The target is small ribosomal subunit protein uS5, from Chloroflexota.

Target sequence: MVNKNSQKGREREVRRGSASRPESESAELDIRIVDVTRVAKVIQGGRRFAFRALIVVGDNHGRVGVGLGKARAVQDAIRKATDRARVNMQRVQIIGSTIPHEVIEKYGSAKVMLKPASPGTGVIAGGGVRAVLEAAGVRDVLTKSLGSPNKINTTYATFRGLCSLKDLNEEARRRNKSVADIQPFWRRGNGSDNY

Starting minibinder sequence: DDYFYDFLDDDERRQLLFFRLYKIVIRLSQKLSINKEAIRKIREYVEELKKNRGKDEKEEMRALIELIKELRELLEKQEERERRQ

Predicted structure:
Amino acid sequence: MVNKNSQKGREREVRRGSASRPESESAELDIRIVDVTRVAKVIQGGRRFAFRALIVVGDNHGRVGVGLGKARAVQDAIRKATDRARVNMQRVQIIGSTIPHEVIEKYGSAKVMLKPASPGTGVIAGGGVRAVLEAAGVRDVLTKSLGSPNKINTTYATFRGLCSLKDLNEEARRRNKSVADIQPFWRRGNGSDNY
Amino acid sequence: DDYFYDFLDDDERRQLLFFRLYKIVIRLSQKLSINKEAIRKIREYVEELKKNRGKDEKEEMRALIELIKELRELLEKQEERERRQ
Repeated sequence: MVNKNSQKGREREVRRGSASRPESESAELDIRIVDVTRVAKVIQGGRRFAFRALIVVGDNHGRVGVGLGKARAVQDAIRKATDRARVNMQRVQIIGSTIPHEVIEKYGSAKVMLKPASPGTGVIAGGGVRAVLEAAGVRDVLTKSLGSPNKINTTYATFRGLCSLKDLNEEARRRNKSVADIQPFWRRGNGSDNY
Repeated sequence: DDYFYDFLDDDERRQLLFFRLYKIVIRLSQKLSINKEAIRKIREYVEELKKNRGKDEKEEMRALIELIKELRELLEKQEERERRQ
């Protein structure tokens, strides 16, 4: 019991209890407006419309959130979406500049595949998918849309995919295997694919 | 050509101008690697227009239209540079 678990617990608690977090840590969030759309609303006796905003927030260091807001005024829709994105922020597993493993995630009719990529690849994605990945701090990743290209649904599918990522060290321990056995091929070396 | 524009009140027309502004801002942010700074400047300009929204809403809407024209020119210049690169 006097091992890595107790030291991880101490480091985690020290970081949480540290007083160095407040003023020296800027609350600057990367706030991205993915889209604003006009939505028609037919109510008794008149033409009405409202606006819907899709917002991504992140710290570029593993925390990311997505939010939707609807209001009669554009700025109110953006404010509501931003507030919701902040509340929805989650810490996701990122290894270096990429993700630990590939994942396929659905949301509505959208289906998005995220794949680890070697350093230097960049974020190969567009629209809301790119916004989520970059706000989370992912700098190298491959993506593919396998279903509906709906911007809201693909953005949420990407967010859910990032949230489902597993810690490779914990996964290897659970399977009683080394981390090298479950890493992407480029981390294990390229020689294994030369056959 | 929105034919419903003539039936909108002034608040609805102003909201449509803000909508157009944000759509352009989104396109610009996808075109430039430093678009966060451009978006910040545009937000500051919009907030200043709201503070200076005194007695003449027509003047405010005219300033928004001019801002939209300026941003479209920036977008066109960026797209032209990308074609030449």

All structures and binding effects described here are computed predictions, not measurements.

The first candidate, Y22R, replaces a tyrosine in the binder's first helix that rests against target I33, V74 and I78. Is it true that this variant and the starting design are predicted to bind about equally?

No, predicted binding is far worse, and no reliable bound arrangement emerges. A charged arginine is probably a poor substitute for an aromatic ring on this hydrophobic patch. The starting design remains the current lead.

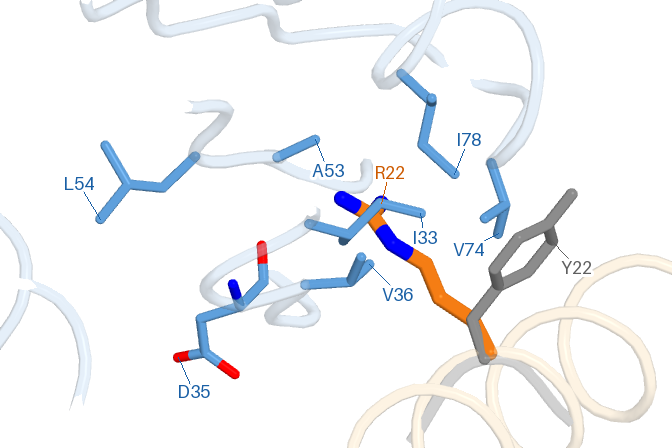
Y22R is shown with the old side chain in gray, the new one in orange, and target residues including I33, V74 and I78 in blue. Throughout, dashed lines are the polar contacts of just the one model drawn; only those that persist from model to model count as bonds in the text.

Binder K50, in the second helix, makes no lasting contact with the target. After K50M, is the binder expected to bind more or less avidly?

More avidly, the prediction suggests. The methionine has no consistent target partner either, so the contacts do not explain the gain. K50M is carried forward in the current lead.

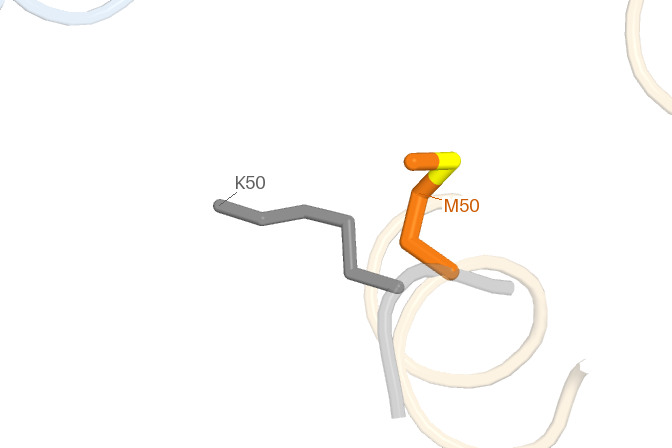
K50M is shown with no target residue near enough to draw.

Binder L32, in the first helix, only grazes target R130. How does the L32M candidate compare with the current lead?

It is predicted to bind about as well. Methionine keeps no steady hold on the target, which suggests that the brush with R130 contributes little. The substitution is not kept.

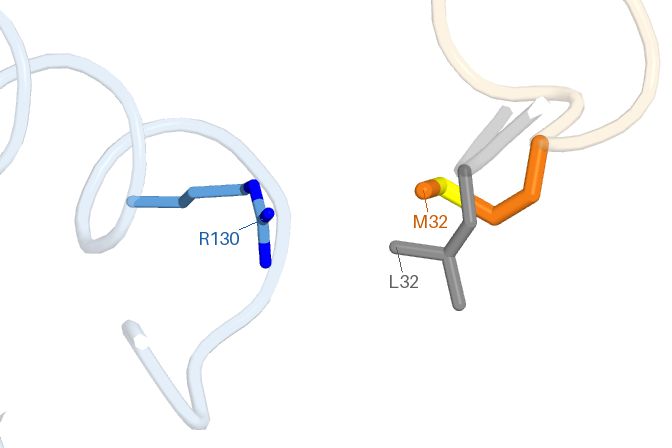
L32M appears beside target R130.

Binder F19, in the first helix, lies against target V36, T37, R38 and F51. Can you tell whether F19I improves or worsens binding?

It worsens predicted binding. Isoleucine keeps those partners and adds target V74, which also gains contact with binder Q15 and M50 while losing binder F18. A branched side chain may cover this surface less snugly than a flat ring, despite the added neighbours. F19 stays.

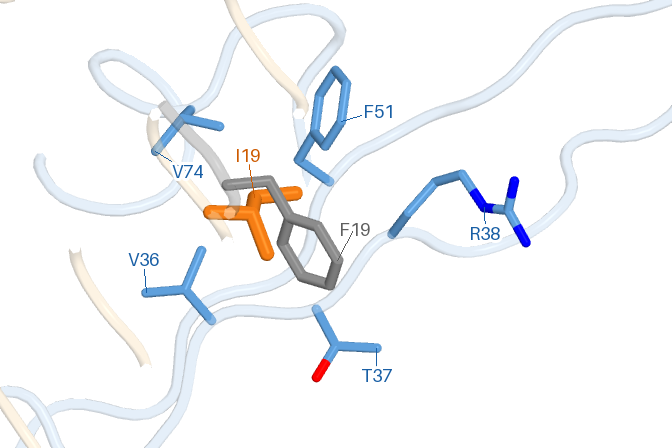
F19I is shown among target V36, T37, R38, F51 and V74.

Y22Q puts glutamine where the binder's tyrosine meets target I33, V74 and I78. Is that good or bad for binding?

Very bad, by prediction, with no convincing complex. Since neutral glutamine fares poorly, as arginine does, the likely problem is the loss of the ring's broad nonpolar surface rather than charge alone.

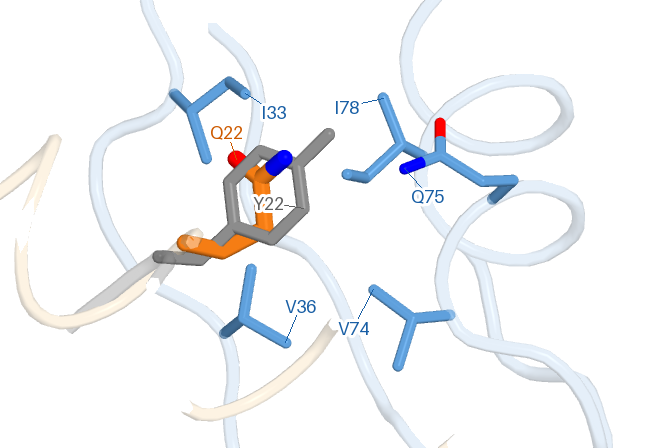
Y22Q appears with target I33, V36, V74, Q75 and I78.

Binder I26, in the first helix, sits against the target strand at I33, V34 and D35. True or false: the I26S candidate and the current lead bind about equally?

False; modelled binding is far weaker, and the binder's placement becomes uncertain. Small, polar serine probably leaves uncovered the hydrophobic surface that isoleucine buries.

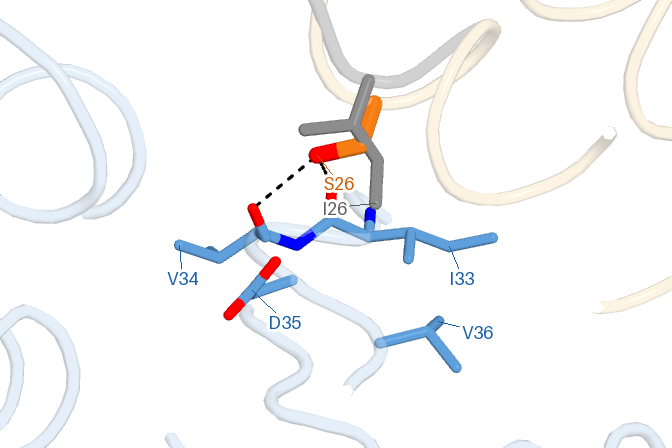
I26S is shown beside target I33, V34, D35 and V36.

Binder E12, early in the first helix, leans on target F49. Does E12W make the binder hold on more or less avidly?

Less avidly, according to the prediction. Tryptophan touches target F49 and also reaches F51, but binder L8 loses its contact with F49. The large ring may disturb existing packing more than it adds to it, and E12 is retained.

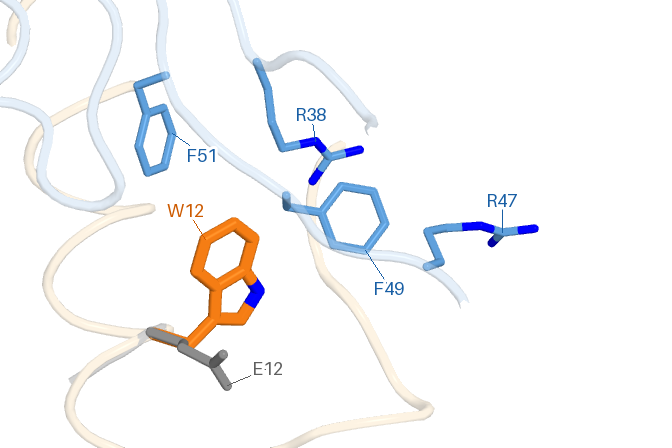
E12W appears with target R38, R47, F49 and F51.

E12F places phenylalanine at the same binder position, where glutamate touches target F49. How would you describe this candidate's binding relative to the current lead?

It is predicted to bind far more weakly, with no dependable bound structure to inspect. Both aromatic substitutions lose ground, so glutamate's charge or polarity may matter here. Why the smaller ring fares worse is unclear.

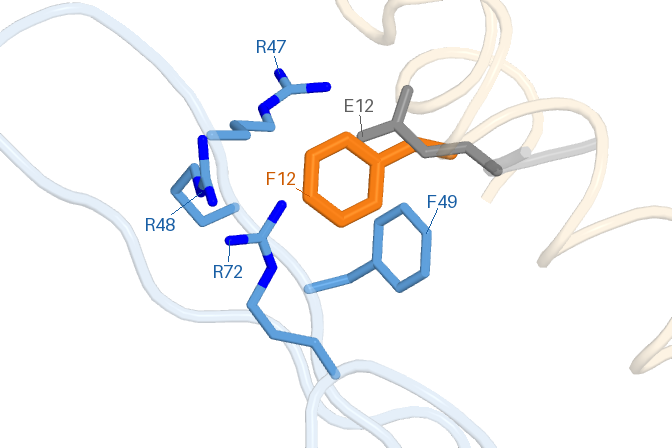
E12F is shown near target R47, R48, F49 and R72.

F19S exchanges the binder ring that contacts target V36, T37, R38 and F51 for serine. Does this improve or worsen binding?

It greatly worsens computed binding, and the binder cannot be placed with confidence. Serine offers much less nonpolar surface than isoleucine, which plausibly explains why it costs more than F19I.

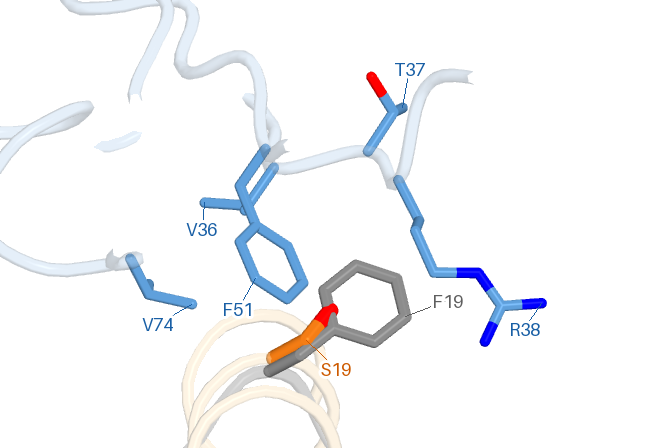
F19S appears among target V36, T37, R38, F51 and V74.

Binder Q15, in the first helix, fits against target F51 and A73 and hydrogen-bonds to the backbone of target V74. Is Q15H good or bad for binding?

Bad, in the prediction. Histidine preserves the packing but loses the hydrogen bond. Binder E12 gains a salt bridge to target R72, and binder F19 takes over from F18 against target V74, yet these changes do not compensate. Glutamine's flexible amide probably reaches the backbone in a way the rigid ring cannot.

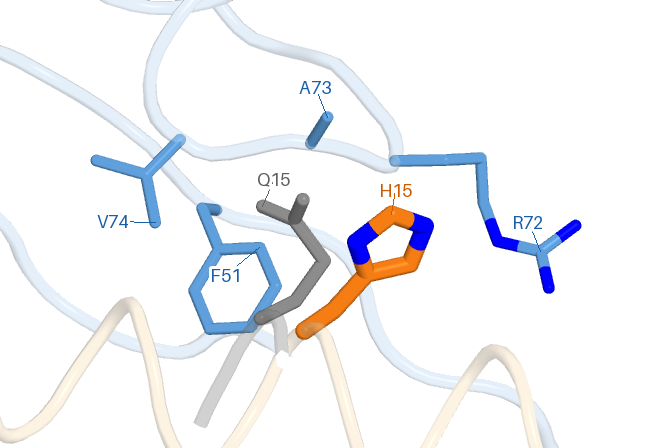
Q15H is shown with target F51, R72, A73 and V74.

Binder F4, in the loop before the first helix, touches target F49 in the current lead. Is it true that F4V leaves binding about the same?

True, the two are predicted to bind about equally. Valine makes no persistent target contact, and binder K36 is no longer close to the like-charged target R32. Either the ring matters little or these effects offset each other. The current lead keeps F4.

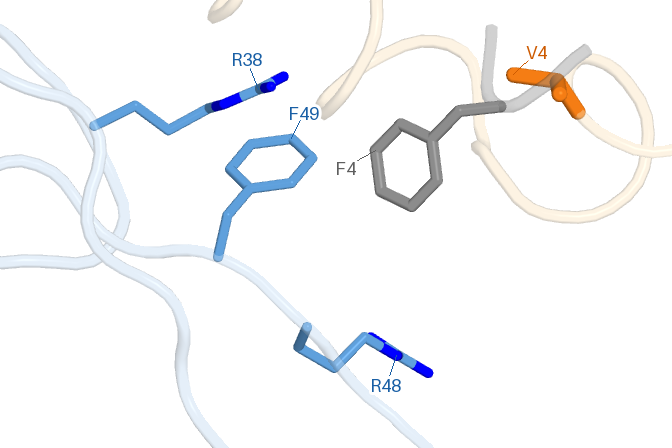
F4V appears near target R38, R48 and F49.

Q15V replaces the binder glutamine that touches target F51 and A73 and bonds to the V74 backbone. Is binding more or less avid afterward?

Far less avid, it seems from the prediction, which yields no trustworthy complex. Valine's short side chain cannot form a hydrogen bond, and its branching is less suited to a helix. Together with Q15H, this points to a need for glutamine's reach and amide group.

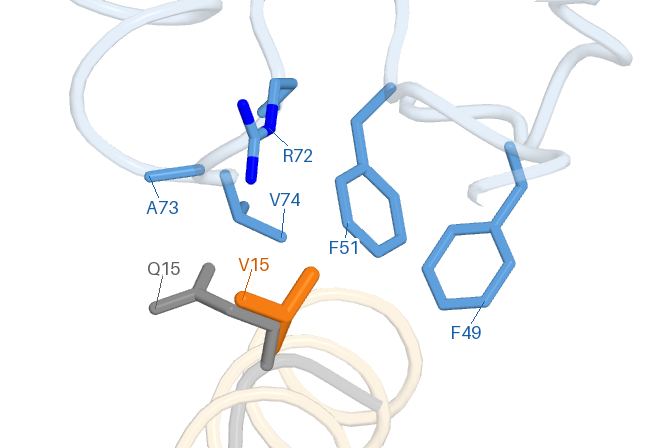
Q15V is shown with target F49, F51, R72, A73 and V74.

F19E puts glutamate in place of the binder phenylalanine lying on target V36, T37, R38 and F51. How does this candidate bind compared with the current lead?

Much more weakly, as modelled, and without a well-defined position on the target. Although target R38 offers an opposite charge, burying a carboxylate beside V36 and F51 is probably costly. All three substitutions here are consistent with a preference for a large hydrophobic ring.

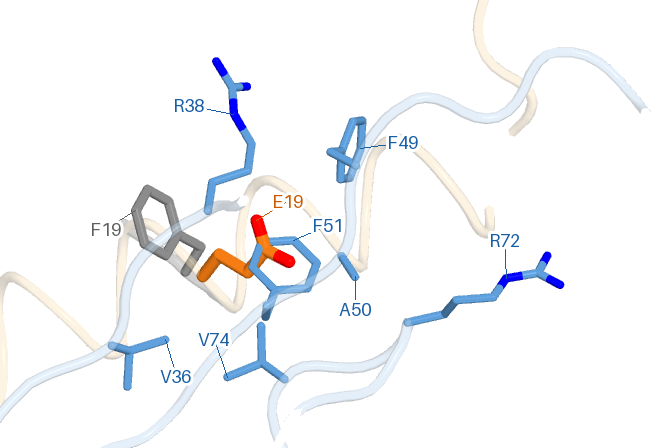
F19E appears with target residues including V36, R38, F51 and V74.

Binder K23, in the first helix, forms a salt bridge with target D35 and a hydrogen bond to the backbone of target V36. Can you tell whether K23Y helps or harms binding?

It severely harms predicted binding, leaving no credible docked structure. Tyrosine has no positive charge to pair with the aspartate, and its ring is unlikely to reproduce lysine's approach to the backbone.

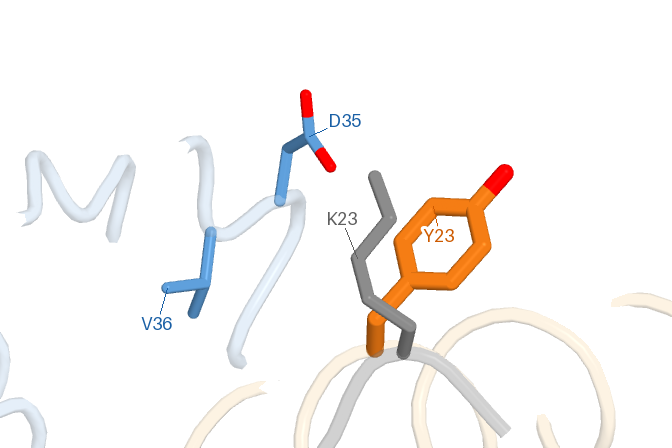
K23Y is shown beside target D35 and V36.

Binder Q30, late in the first helix, makes only glancing contact with target V34 and G127. Is Q30L good or bad for binding?

It is bad for predicted binding. Leucine still skims target G127 but no longer reaches V34. A polar side chain may suit this edge of the interface better, though such faint contacts explain little. Q30 stays.

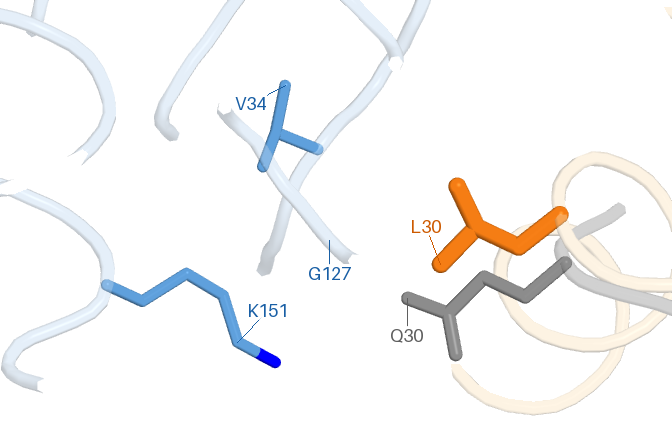
Q30L appears with target V34, G127 and K151.

K23S puts serine in place of the binder lysine that engages target D35 and the V36 backbone. True or false: this candidate binds about as well as the current lead?

False; it is expected to bind far worse, and its bound arrangement is unresolved. Serine can form hydrogen bonds but is short and uncharged. With tyrosine also doing poorly, the position appears to need a positive charge on a long, flexible side chain.

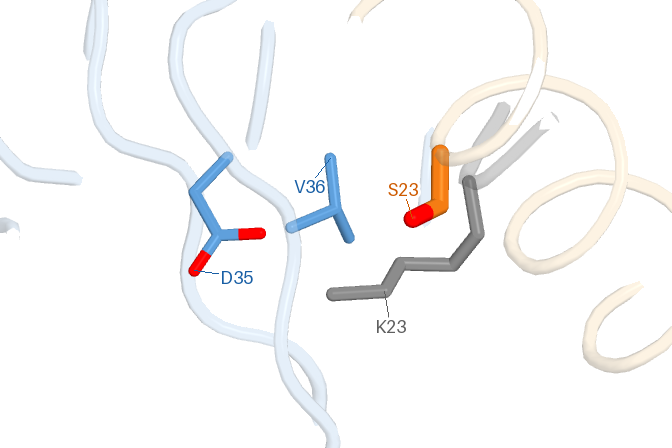
K23S is shown next to target D35 and V36.

Binder I39, in the second helix, has no regular partner on the target. After I39M, does the binder bind more or less avidly?

Far more avidly, the prediction indicates. Methionine settles against target R32, and the binder shifts on the target. Binder S33 now hydrogen-bonds to target E134 and makes a backbone hydrogen bond with target R32, while binder R43 bonds to the backbone of target A27. Binder K36 also no longer sits near the like charge of target R32. The longer, unbranched methionine may permit a seating that engages more of the second helix and the loop before it. This candidate becomes the current lead.

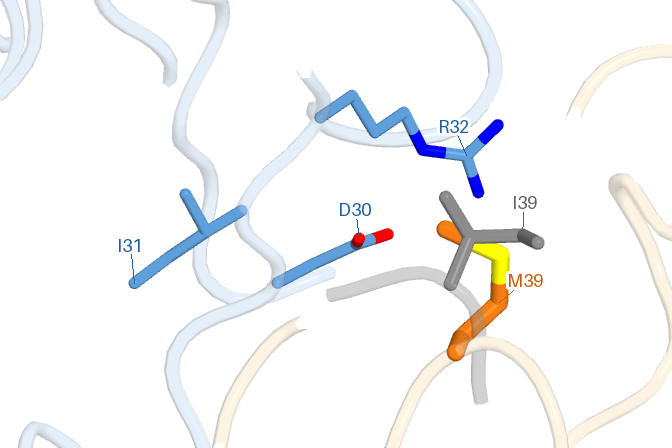
I39M appears with target D30, I31 and R32.

The best design overall carries I39M+K50M and is predicted to bind far better than the starting design, with a confidently modelled interface.

Final sequence: DDYFYDFLDDDERRQLLFFRLYKIVIRLSQKLSINKEAMRKIREYVEELMKNRGKDEKEEMRALIELIKELRELLEKQEERERRQ

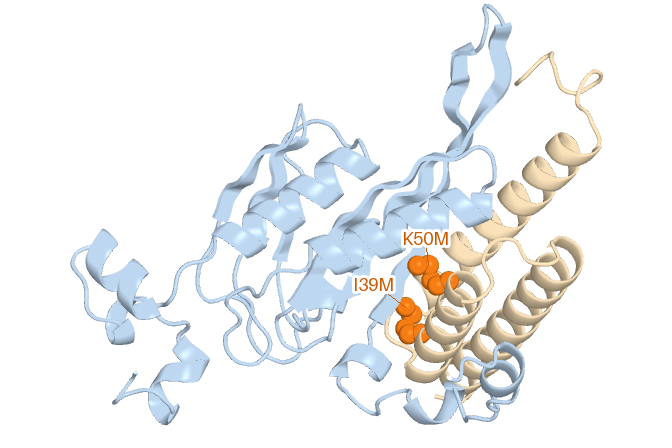
The whole final complex is shown with the target in pale blue, the binder in pale orange, and the I39M+K50M side chains as orange spheres.

For this target, the predictions favor a first helix that combines hydrophobic packing with well-placed polar groups. Binder F19 supplies an aromatic ring against target V36, T37, R38 and F51, and binder Y22 supplies another against target I33, V74 and I78. Binder I26 adds nonpolar bulk along target I33 to V36. Alongside them, binder Q15 offers an amide to the target's V74 backbone, and binder K23 offers a long, positive side chain to target D35 and the V36 backbone.

In the second helix, the predictions favor methionine at binder positions 39 and 50, although neither position starts with a stable target contact. In the final complex, M39 meets target R32, and M50 lies against target R79, T82 and D83, contacts that are absent when K50M is first introduced.

The predictions argue against replacing the rings at binder positions 19 and 22 with smaller or polar groups, putting serine at 26, or giving up the amide at 15 or the charge at 23. They also disfavor aromatic rings at 12 and leucine at 30, so added hydrophobicity is no general remedy. Binder positions 4 and 32 look more forgiving, accepting valine and methionine respectively with little change in predicted binding.